Editing a nanobody against a Methanocella protein

The starting design is a 122-residue nanobody modelled against a dinitrogenase iron-molybdenum cofactor biosynthesis domain-containing protein from Methanocella.

Target sequence: MKICVPMKSTMVHNHFGKASEFMLLMVEESKVVSRETIKNPGREKGAVLELMPAHGVTHVISGGMGERVKGIMRERNIVVVTGALGSIDNAVERFLKGELKPVEAPCCGENLCGKK

Starting nanobody: QVQLVESGGGVVQAGGSLRLSCAASGSISSTATLAWYRQAPGNVRRLVAAIYLIGNYTNYEDSVRGRFTISRDNAENTVSLQMNSLKPEDTAIYYCNVINYYAGSRGREESWGQGTQVTVSS

Backbone model:
């Protein structure tokens, strides 16, 4: 399991795509075993979204995330948690304790959802 | 990798019930995501229901909430979907899905069943 958290210093960023850096946390047996920081490649269309699978990200914990980005995370089979507050370490600990519910994936873009 | 076999599909009249079952061969981790998806004709495969084993949360597509129930039997290594108050709009191929999460570069392992047809007639 690899968890990505958008950073505002040591805190969870309120906007996934606006964070300048992301913390990647490796988890084994419900414990964080290592951490690394990666830079946001900028706001080029799709660049951040390709970064997540390229680094093997399986989960994202953020303060907030746009509905379109949530849909794309769903297409990438990435579990998303929003509404996380406070320090990154505390947010990750709460998630691993089962205290943060994953968001339901919205419809993936307008071209596929609601066609029935 | 986990192998998945669905059963319980068939033809049922509107208002009826079906129970889908998914037998898993292999280990399902304590952090896994278990799900049922469906694909109606002319549409993409969409999530119907999921169990996130971290916290044992369940999520449902809005159109099935209150009618469908996803459940897990750890002893039998099965994932089930109880479908009540079926509507013609529920007609689709239903797929079982399991995602196991691993540490390091292994990342995750995603497994799909072959699908089972559900047809709801009016």

Numbering is sequential along each chain, with no antibody scheme. The nanobody's CDR2 lies along the target from Phe95 to Glu104, while CDR3 reaches target Met1, Glu28, Thr58, His59 and Asn77. CDR1 also touches Met1, and the framework meets target Arg74, Glu104 and Leu112.

All structures and binding outcomes here are computer predictions, not measurements. Each variant edits the parent, meaning the best nanobody so far.

1. Thr31Leu + Arg108Met changes a CDR1 threonine resting on target Met1 and a CDR3 arginine that touches target Thr58 and hydrogen-bonds to the backbone of Arg76 and Asn77. For binding, the pair is predicted to be very harmful. The model cannot place this variant reliably. Losing the arginine's bonds could be responsible, but so could the bulkier leucine.

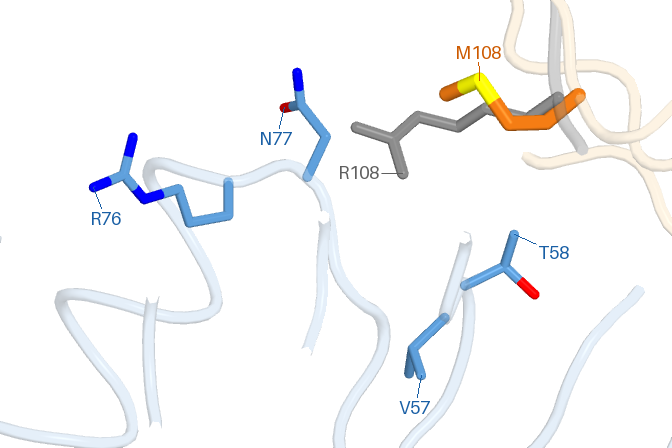
Arg108Met overlaid on the parent's pose near target Thr58, Arg76 and Asn77, with the old side chain gray, the new one orange and target residues blue. The close-ups each come from a single predicted structure, whose polar contacts are dashed; only those that persist from model to model count as bonds in the text.

2. Tyr57Phe + Asn59Tyr alters CDR2. Tyr57 lies against target Leu100, Lys101 and Pro102 and hydrogen-bonds to the Gly98 backbone, while Asn59 bonds to target Lys101 and the Pro102 backbone. According to the structural model, the pair sharply decreases binding. No dependable pose emerges, perhaps because the missing hydroxyl or the added ring upsets these polar contacts.

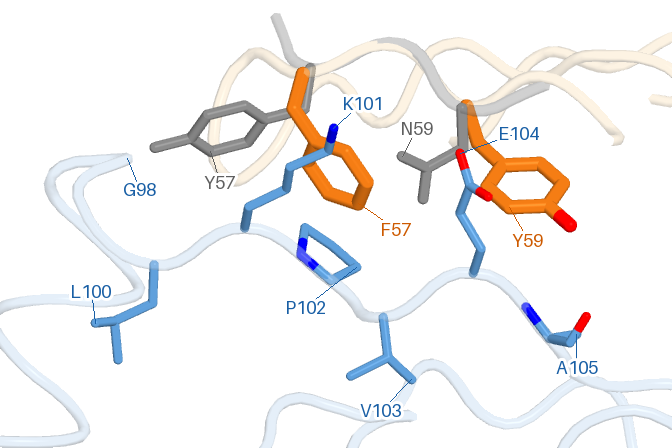
Tyr57Phe + Asn59Tyr overlaid on the parent's pose beside target Gly98 and Leu100 through Ala105.

3. Ser30Lys + Ala103Pro replaces a CDR1 serine with no lasting target contact and a CDR3 alanine touching target Glu28. Think of this as a predicted downgrade. Lys30 finds no steady partner and Pro103 still touches Glu28, but binder Arg108 loses its bond to the target's Asn77 backbone. Proline may constrain CDR3 awkwardly, though the lysine cannot be cleared.

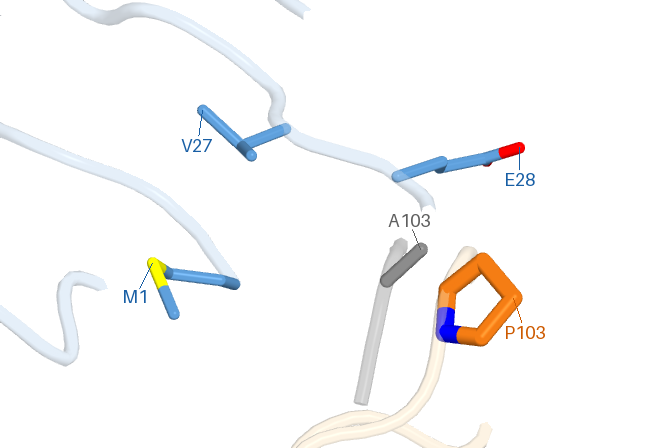
Ala103Pro beside target Met1, Val27 and Glu28.

4. Asn59Tyr alone replaces the asparagine that bonds to target Lys101 and Pro102 and leans on Glu104. This one gets flagged as probably far looser than the parent, with no trustworthy modelled pose. The edit is thus enough to disrupt this parent, possibly because the ring fits poorly where the small amide sits.

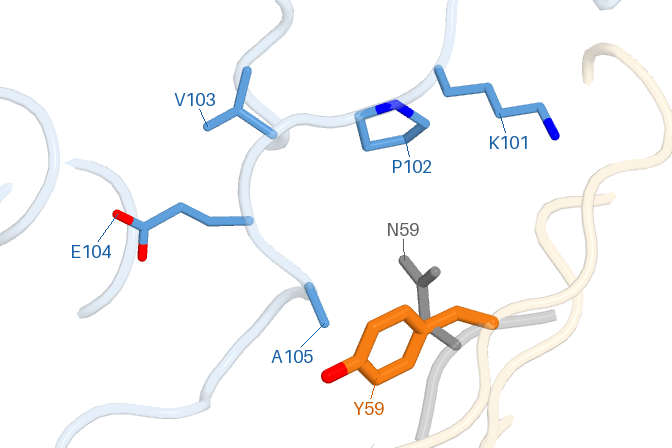
Asn59Tyr beside target Lys101 through Ala105.

5. Tyr102Asp changes a CDR3 residue whose listed contact is a main-chain hydrogen bond with the backbone of target Met1. We'd expect this variant to bind more strongly than the parent, and it becomes the new parent. Asp102 only grazes Met1, so the contacts do not explain the gain.

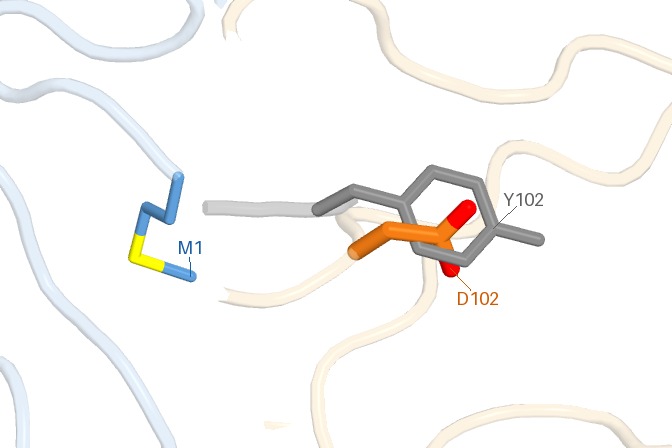
Tyr102Asp beside target Met1.

6. Ser105Asn + Glu110Asn edits CDR3, where the serine has no steady partner and the glutamate hydrogen-bonds to target Asn77. This form is predicted to grip the target much less tightly, and its position is uncertain. Removing the glutamate's charge and reach is a plausible cause, but neither edit is tested alone.

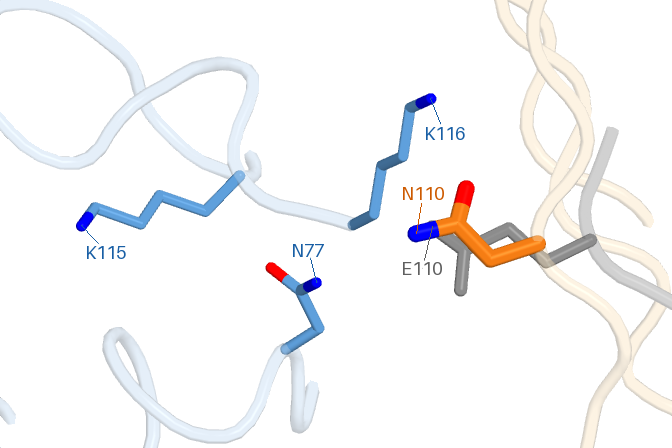
Glu110Asn with target Asn77, Lys115 and Lys116.

7. Tyr57Phe + Asn59Tyr returns, now alongside Asp102. Tyr57 still bonds to the backbone of target Gly98, while Asn59 touches target Glu104 and bonds to the backbone of Pro102 and Val103. For binding, the pair is predicted to be beneficial, and both edits are carried forward. Phe57 keeps the ring's packing without the hydrogen bond. Tyr59 spreads over target Lys101, Glu104 and Ala105 and retains a bond to Pro102. The nanobody shifts, bringing its Thr33 onto target Pro106 and its Tyr37 onto target Cys108, while its Ile54 leaves Met1. Only Asp102 separates this from variant 2, so that CDR3 edit presumably permits a pose that accommodates the new ring.

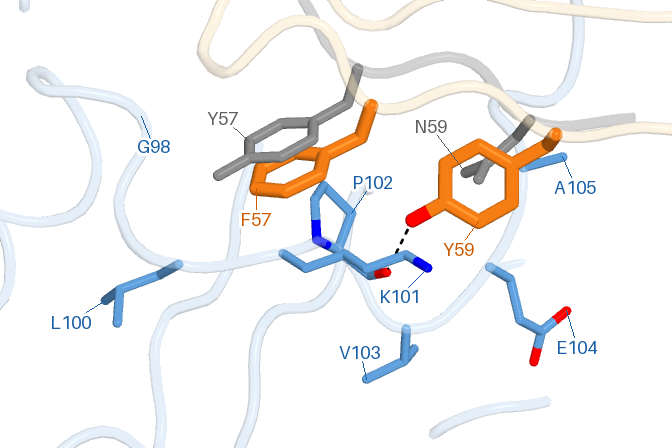
Tyr57Phe + Asn59Tyr beside target Gly98 and Leu100 through Ala105.

8. Phe57Glu + Tyr59Leu exchanges the two rings that cover the target loop from Gly98 to Ala105. According to the model, this greatly decreases binding, and no convincing pose remains. A carboxylate probably suits the surface around target Leu100 and Pro102 poorly, and leucine lacks tyrosine's flat face and hydroxyl. Either could matter.

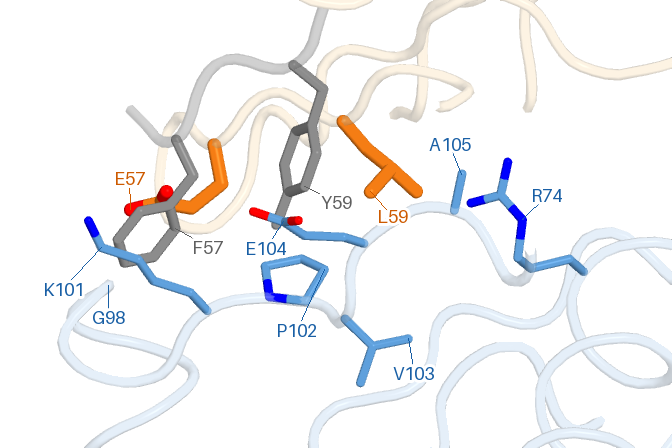
Phe57Glu + Tyr59Leu with target Arg74, Gly98 and Lys101 through Ala105.

9. Thr33Val swaps a hydroxyl for a methyl in the CDR1 residue resting on target Pro106. Count it as a downgrade to predicted binding. Val33 keeps that contact, but binder Tyr101 leaves target Met1 and bonds to Asn77, and binder Arg108 loses a bond to the target's Cys107 backbone. The cost may therefore be indirect, through a rearranged CDR3.

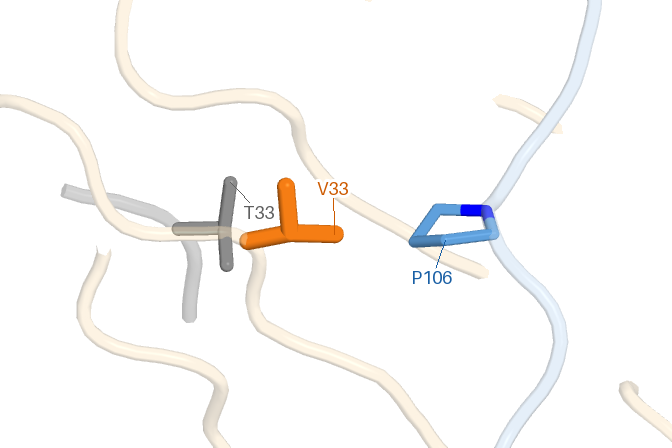
Thr33Val beside target Pro106.

10. Gly55Ala adds a methyl to a CDR2 glycine that just brushes target Gly98. The model flags it as probably much looser than the parent and finds no reliable pose. So slight a contact hardly explains this. The turn may need backbone angles that favor glycine, or lack room for a side chain.

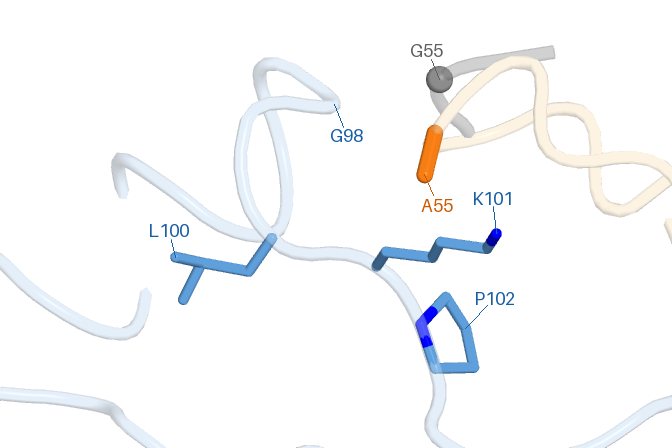
Gly55Ala overlaid on the parent's pose near target Gly98, Leu100, Lys101 and Pro102.

11. Thr31Ala + Ala50Leu trims the CDR1 residue on target Met1 and enlarges a CDR2 residue on target Pro106. We'd expect stronger binding than the parent's, and this variant takes over as parent. Both positions keep their partners. Binder Ile54 regains Met1, and binder Tyr52 trades target Val79, Glu104 and Ala105 for packing on Phe95 and a hydrogen bond to His59. Leucine may cover the proline ring more fully, but the credit belongs to the pair.

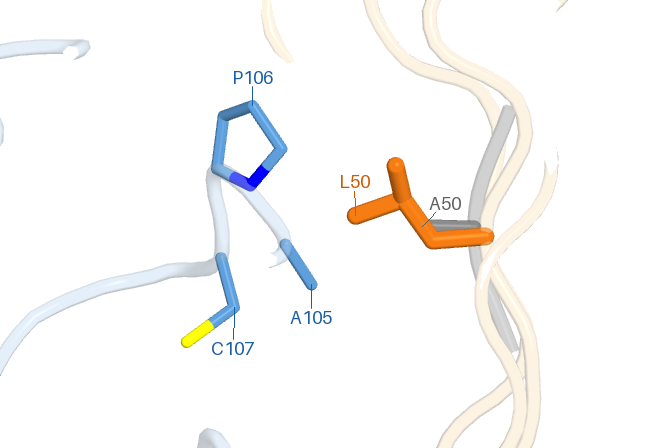
Ala50Leu beside target Ala105, Pro106 and Cys107.

12. Tyr59Asn restores the original residue where tyrosine now touches target Lys101, Glu104, Ala105 and Pro106 and bonds to the Pro102 backbone. This form is predicted to grip less tightly. Asn59 only skims Glu104 and Ala105, and the pose moves, separating binder Thr33 from Pro106 and breaking bonds from binder Tyr37 and Tyr52. In this background the ring appears to hold the wider interface in register.

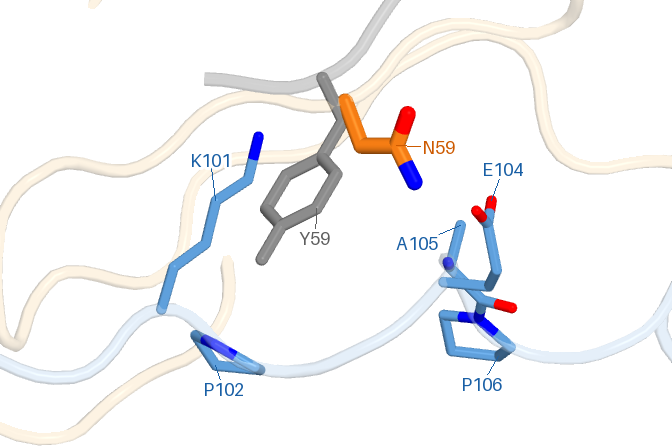
Tyr59Asn with target Lys101, Pro102 and Glu104 through Pro106.

13. Gly55Phe puts a large ring on the glycine at the edge of target Gly98. For binding, the edit is computed to be severely harmful, leaving no settled pose. Since alanine also fails, the trouble probably lies in losing glycine, whatever the replacement's size.

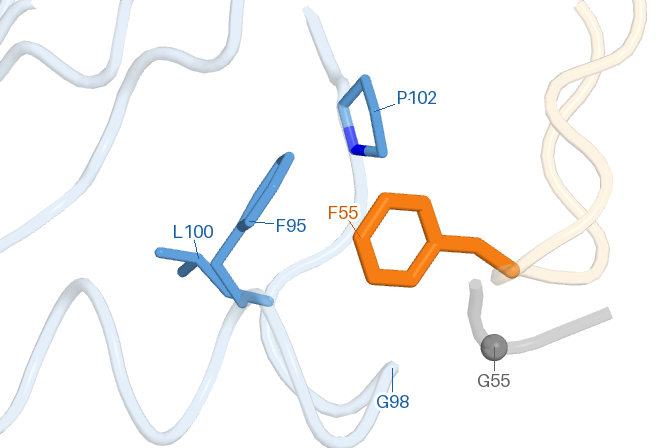
Gly55Phe with target Phe95, Gly98, Leu100 and Pro102.

14. Gly55Pro + Tyr101His changes that glycine and a CDR3 tyrosine that lies against target Thr58, His59 and Val79 and pairs backbones with Met1. According to the model, binding decreases steeply, and the complex is poorly defined. Proline could distort the turn and histidine offers a smaller, more polar ring, but their effects cannot be separated.

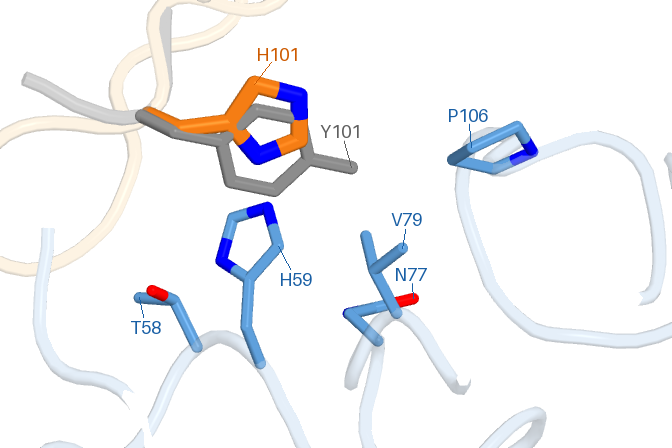
Tyr101His overlaid on the parent's pose near target Thr58, His59 and Val79.

15. Tyr101Asn alone takes that ring away from target Thr58, His59 and Val79. Think of it as a major predicted downgrade, with no credible pose. Asparagine could in principle keep the main-chain bond to target Met1, so lost aromatic packing is the likelier cause.

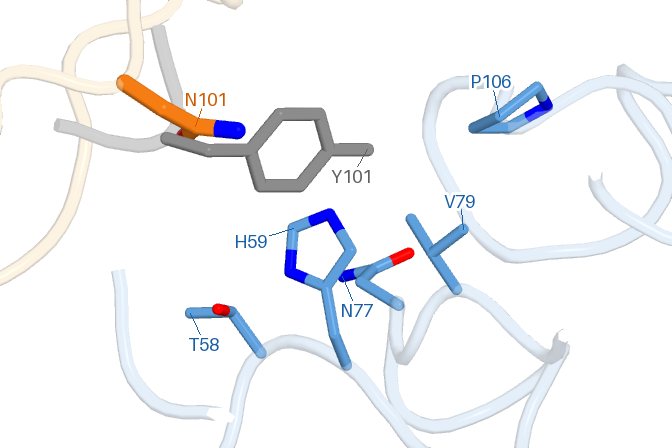
Tyr101Asn overlaid on the parent's pose near target Thr58, His59 and Val79.

16. Gly55Tyr + Tyr59Phe enlarges the glycine near target Gly98 and removes the hydroxyl from the ring spanning target Lys101 to Pro106. The prediction flags this as probably far looser than the parent, and gives no firm placement. Replacing Gly55 could account for it all, so we learn little about the hydroxyl.

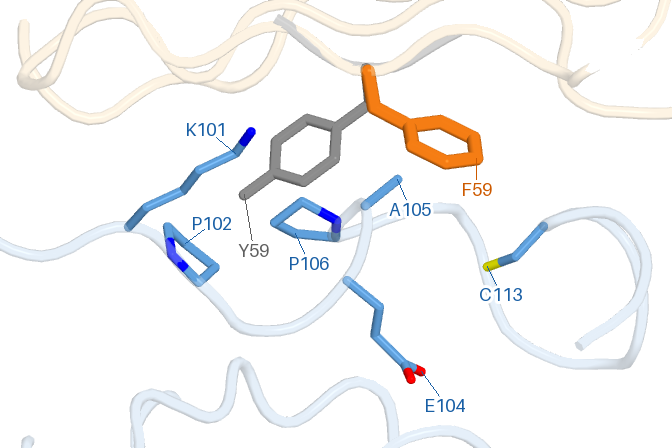
Tyr59Phe overlaid on the parent's pose near target Lys101, Pro102 and Glu104 through Pro106.

17. Ile54Val + Tyr59Ala shortens the isoleucine against target Met1, Phe95 and Leu96, and the tyrosine over target Lys101 to Pro106. We'd expect much weaker binding than the parent's. Val54 no longer reaches Met1, Ala59 scarcely meets Ala105, and binder Thr33 and Leu50 both come off Pro106. Lost packing is the likely reason, partly echoing variant 12, though either edit may contribute.

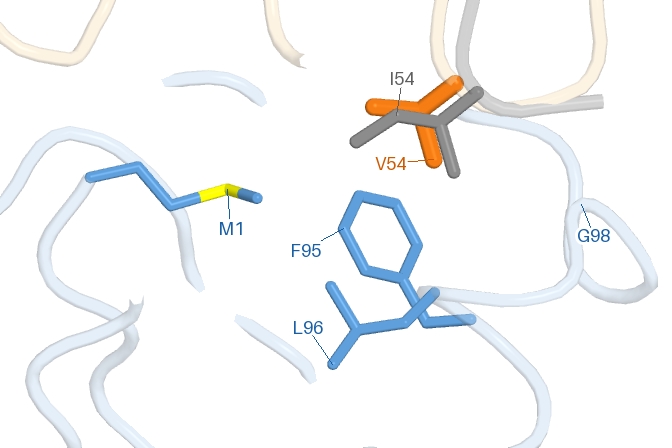
Ile54Val with target Met1, Phe95, Leu96 and Gly98.

The best design overall is variant 11, which carries Thr31Ala + Ala50Leu + Tyr57Phe + Asn59Tyr + Tyr102Asp. It has a confidently modelled interface and is predicted to bind far better than the start.

Final nanobody: QVQLVESGGGVVQAGGSLRLSCAASGSISSAATLAWYRQAPGNVRRLVALIYLIGNFTYYEDSVRGRFTISRDNAENTVSLQMNSLKPEDTAIYYCNVINYDAGSRGREESWGQGTQVTVSS

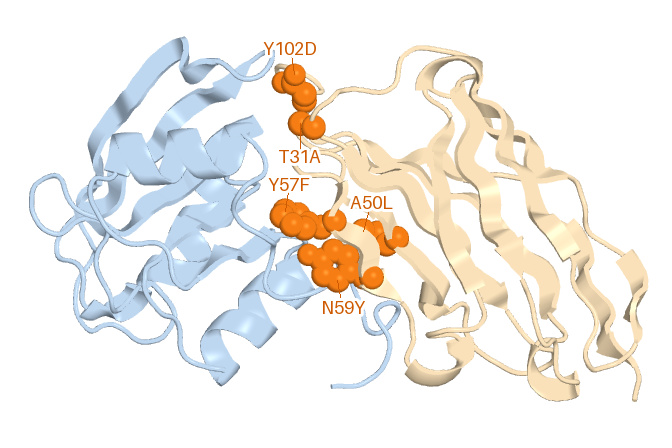
The final complex, with the target pale blue, the binder pale orange and side chains that differ from the start as orange spheres.

The predictions favor a binder that lays aromatic and aliphatic side chains along the target from Phe95 to Cys108. In CDR2, that means Ile54 against target Met1, Phe95 and Leu96, Phe57 against target Leu100 and Lys101, and Tyr59 across the following loop. Binder Thr33, Leu50, Tyr52 and Tyr59 gather around target Pro106, and the framework extends the interface to target Cys108 and Leu112. In CDR3, the favored residues are Tyr101, against target Thr58, His59 and Val79, and Asp102, which in the final model bonds to the target's Glu29 backbone.

The predictions argue against replacing binder Gly55, shrinking the rings at 59 or 101, or swapping Thr33 for valine. They also favor keeping edits in their context: Ala31 and Leu50 are supported only as a pair, and Phe57 with Tyr59 helps only once Asp102 is present.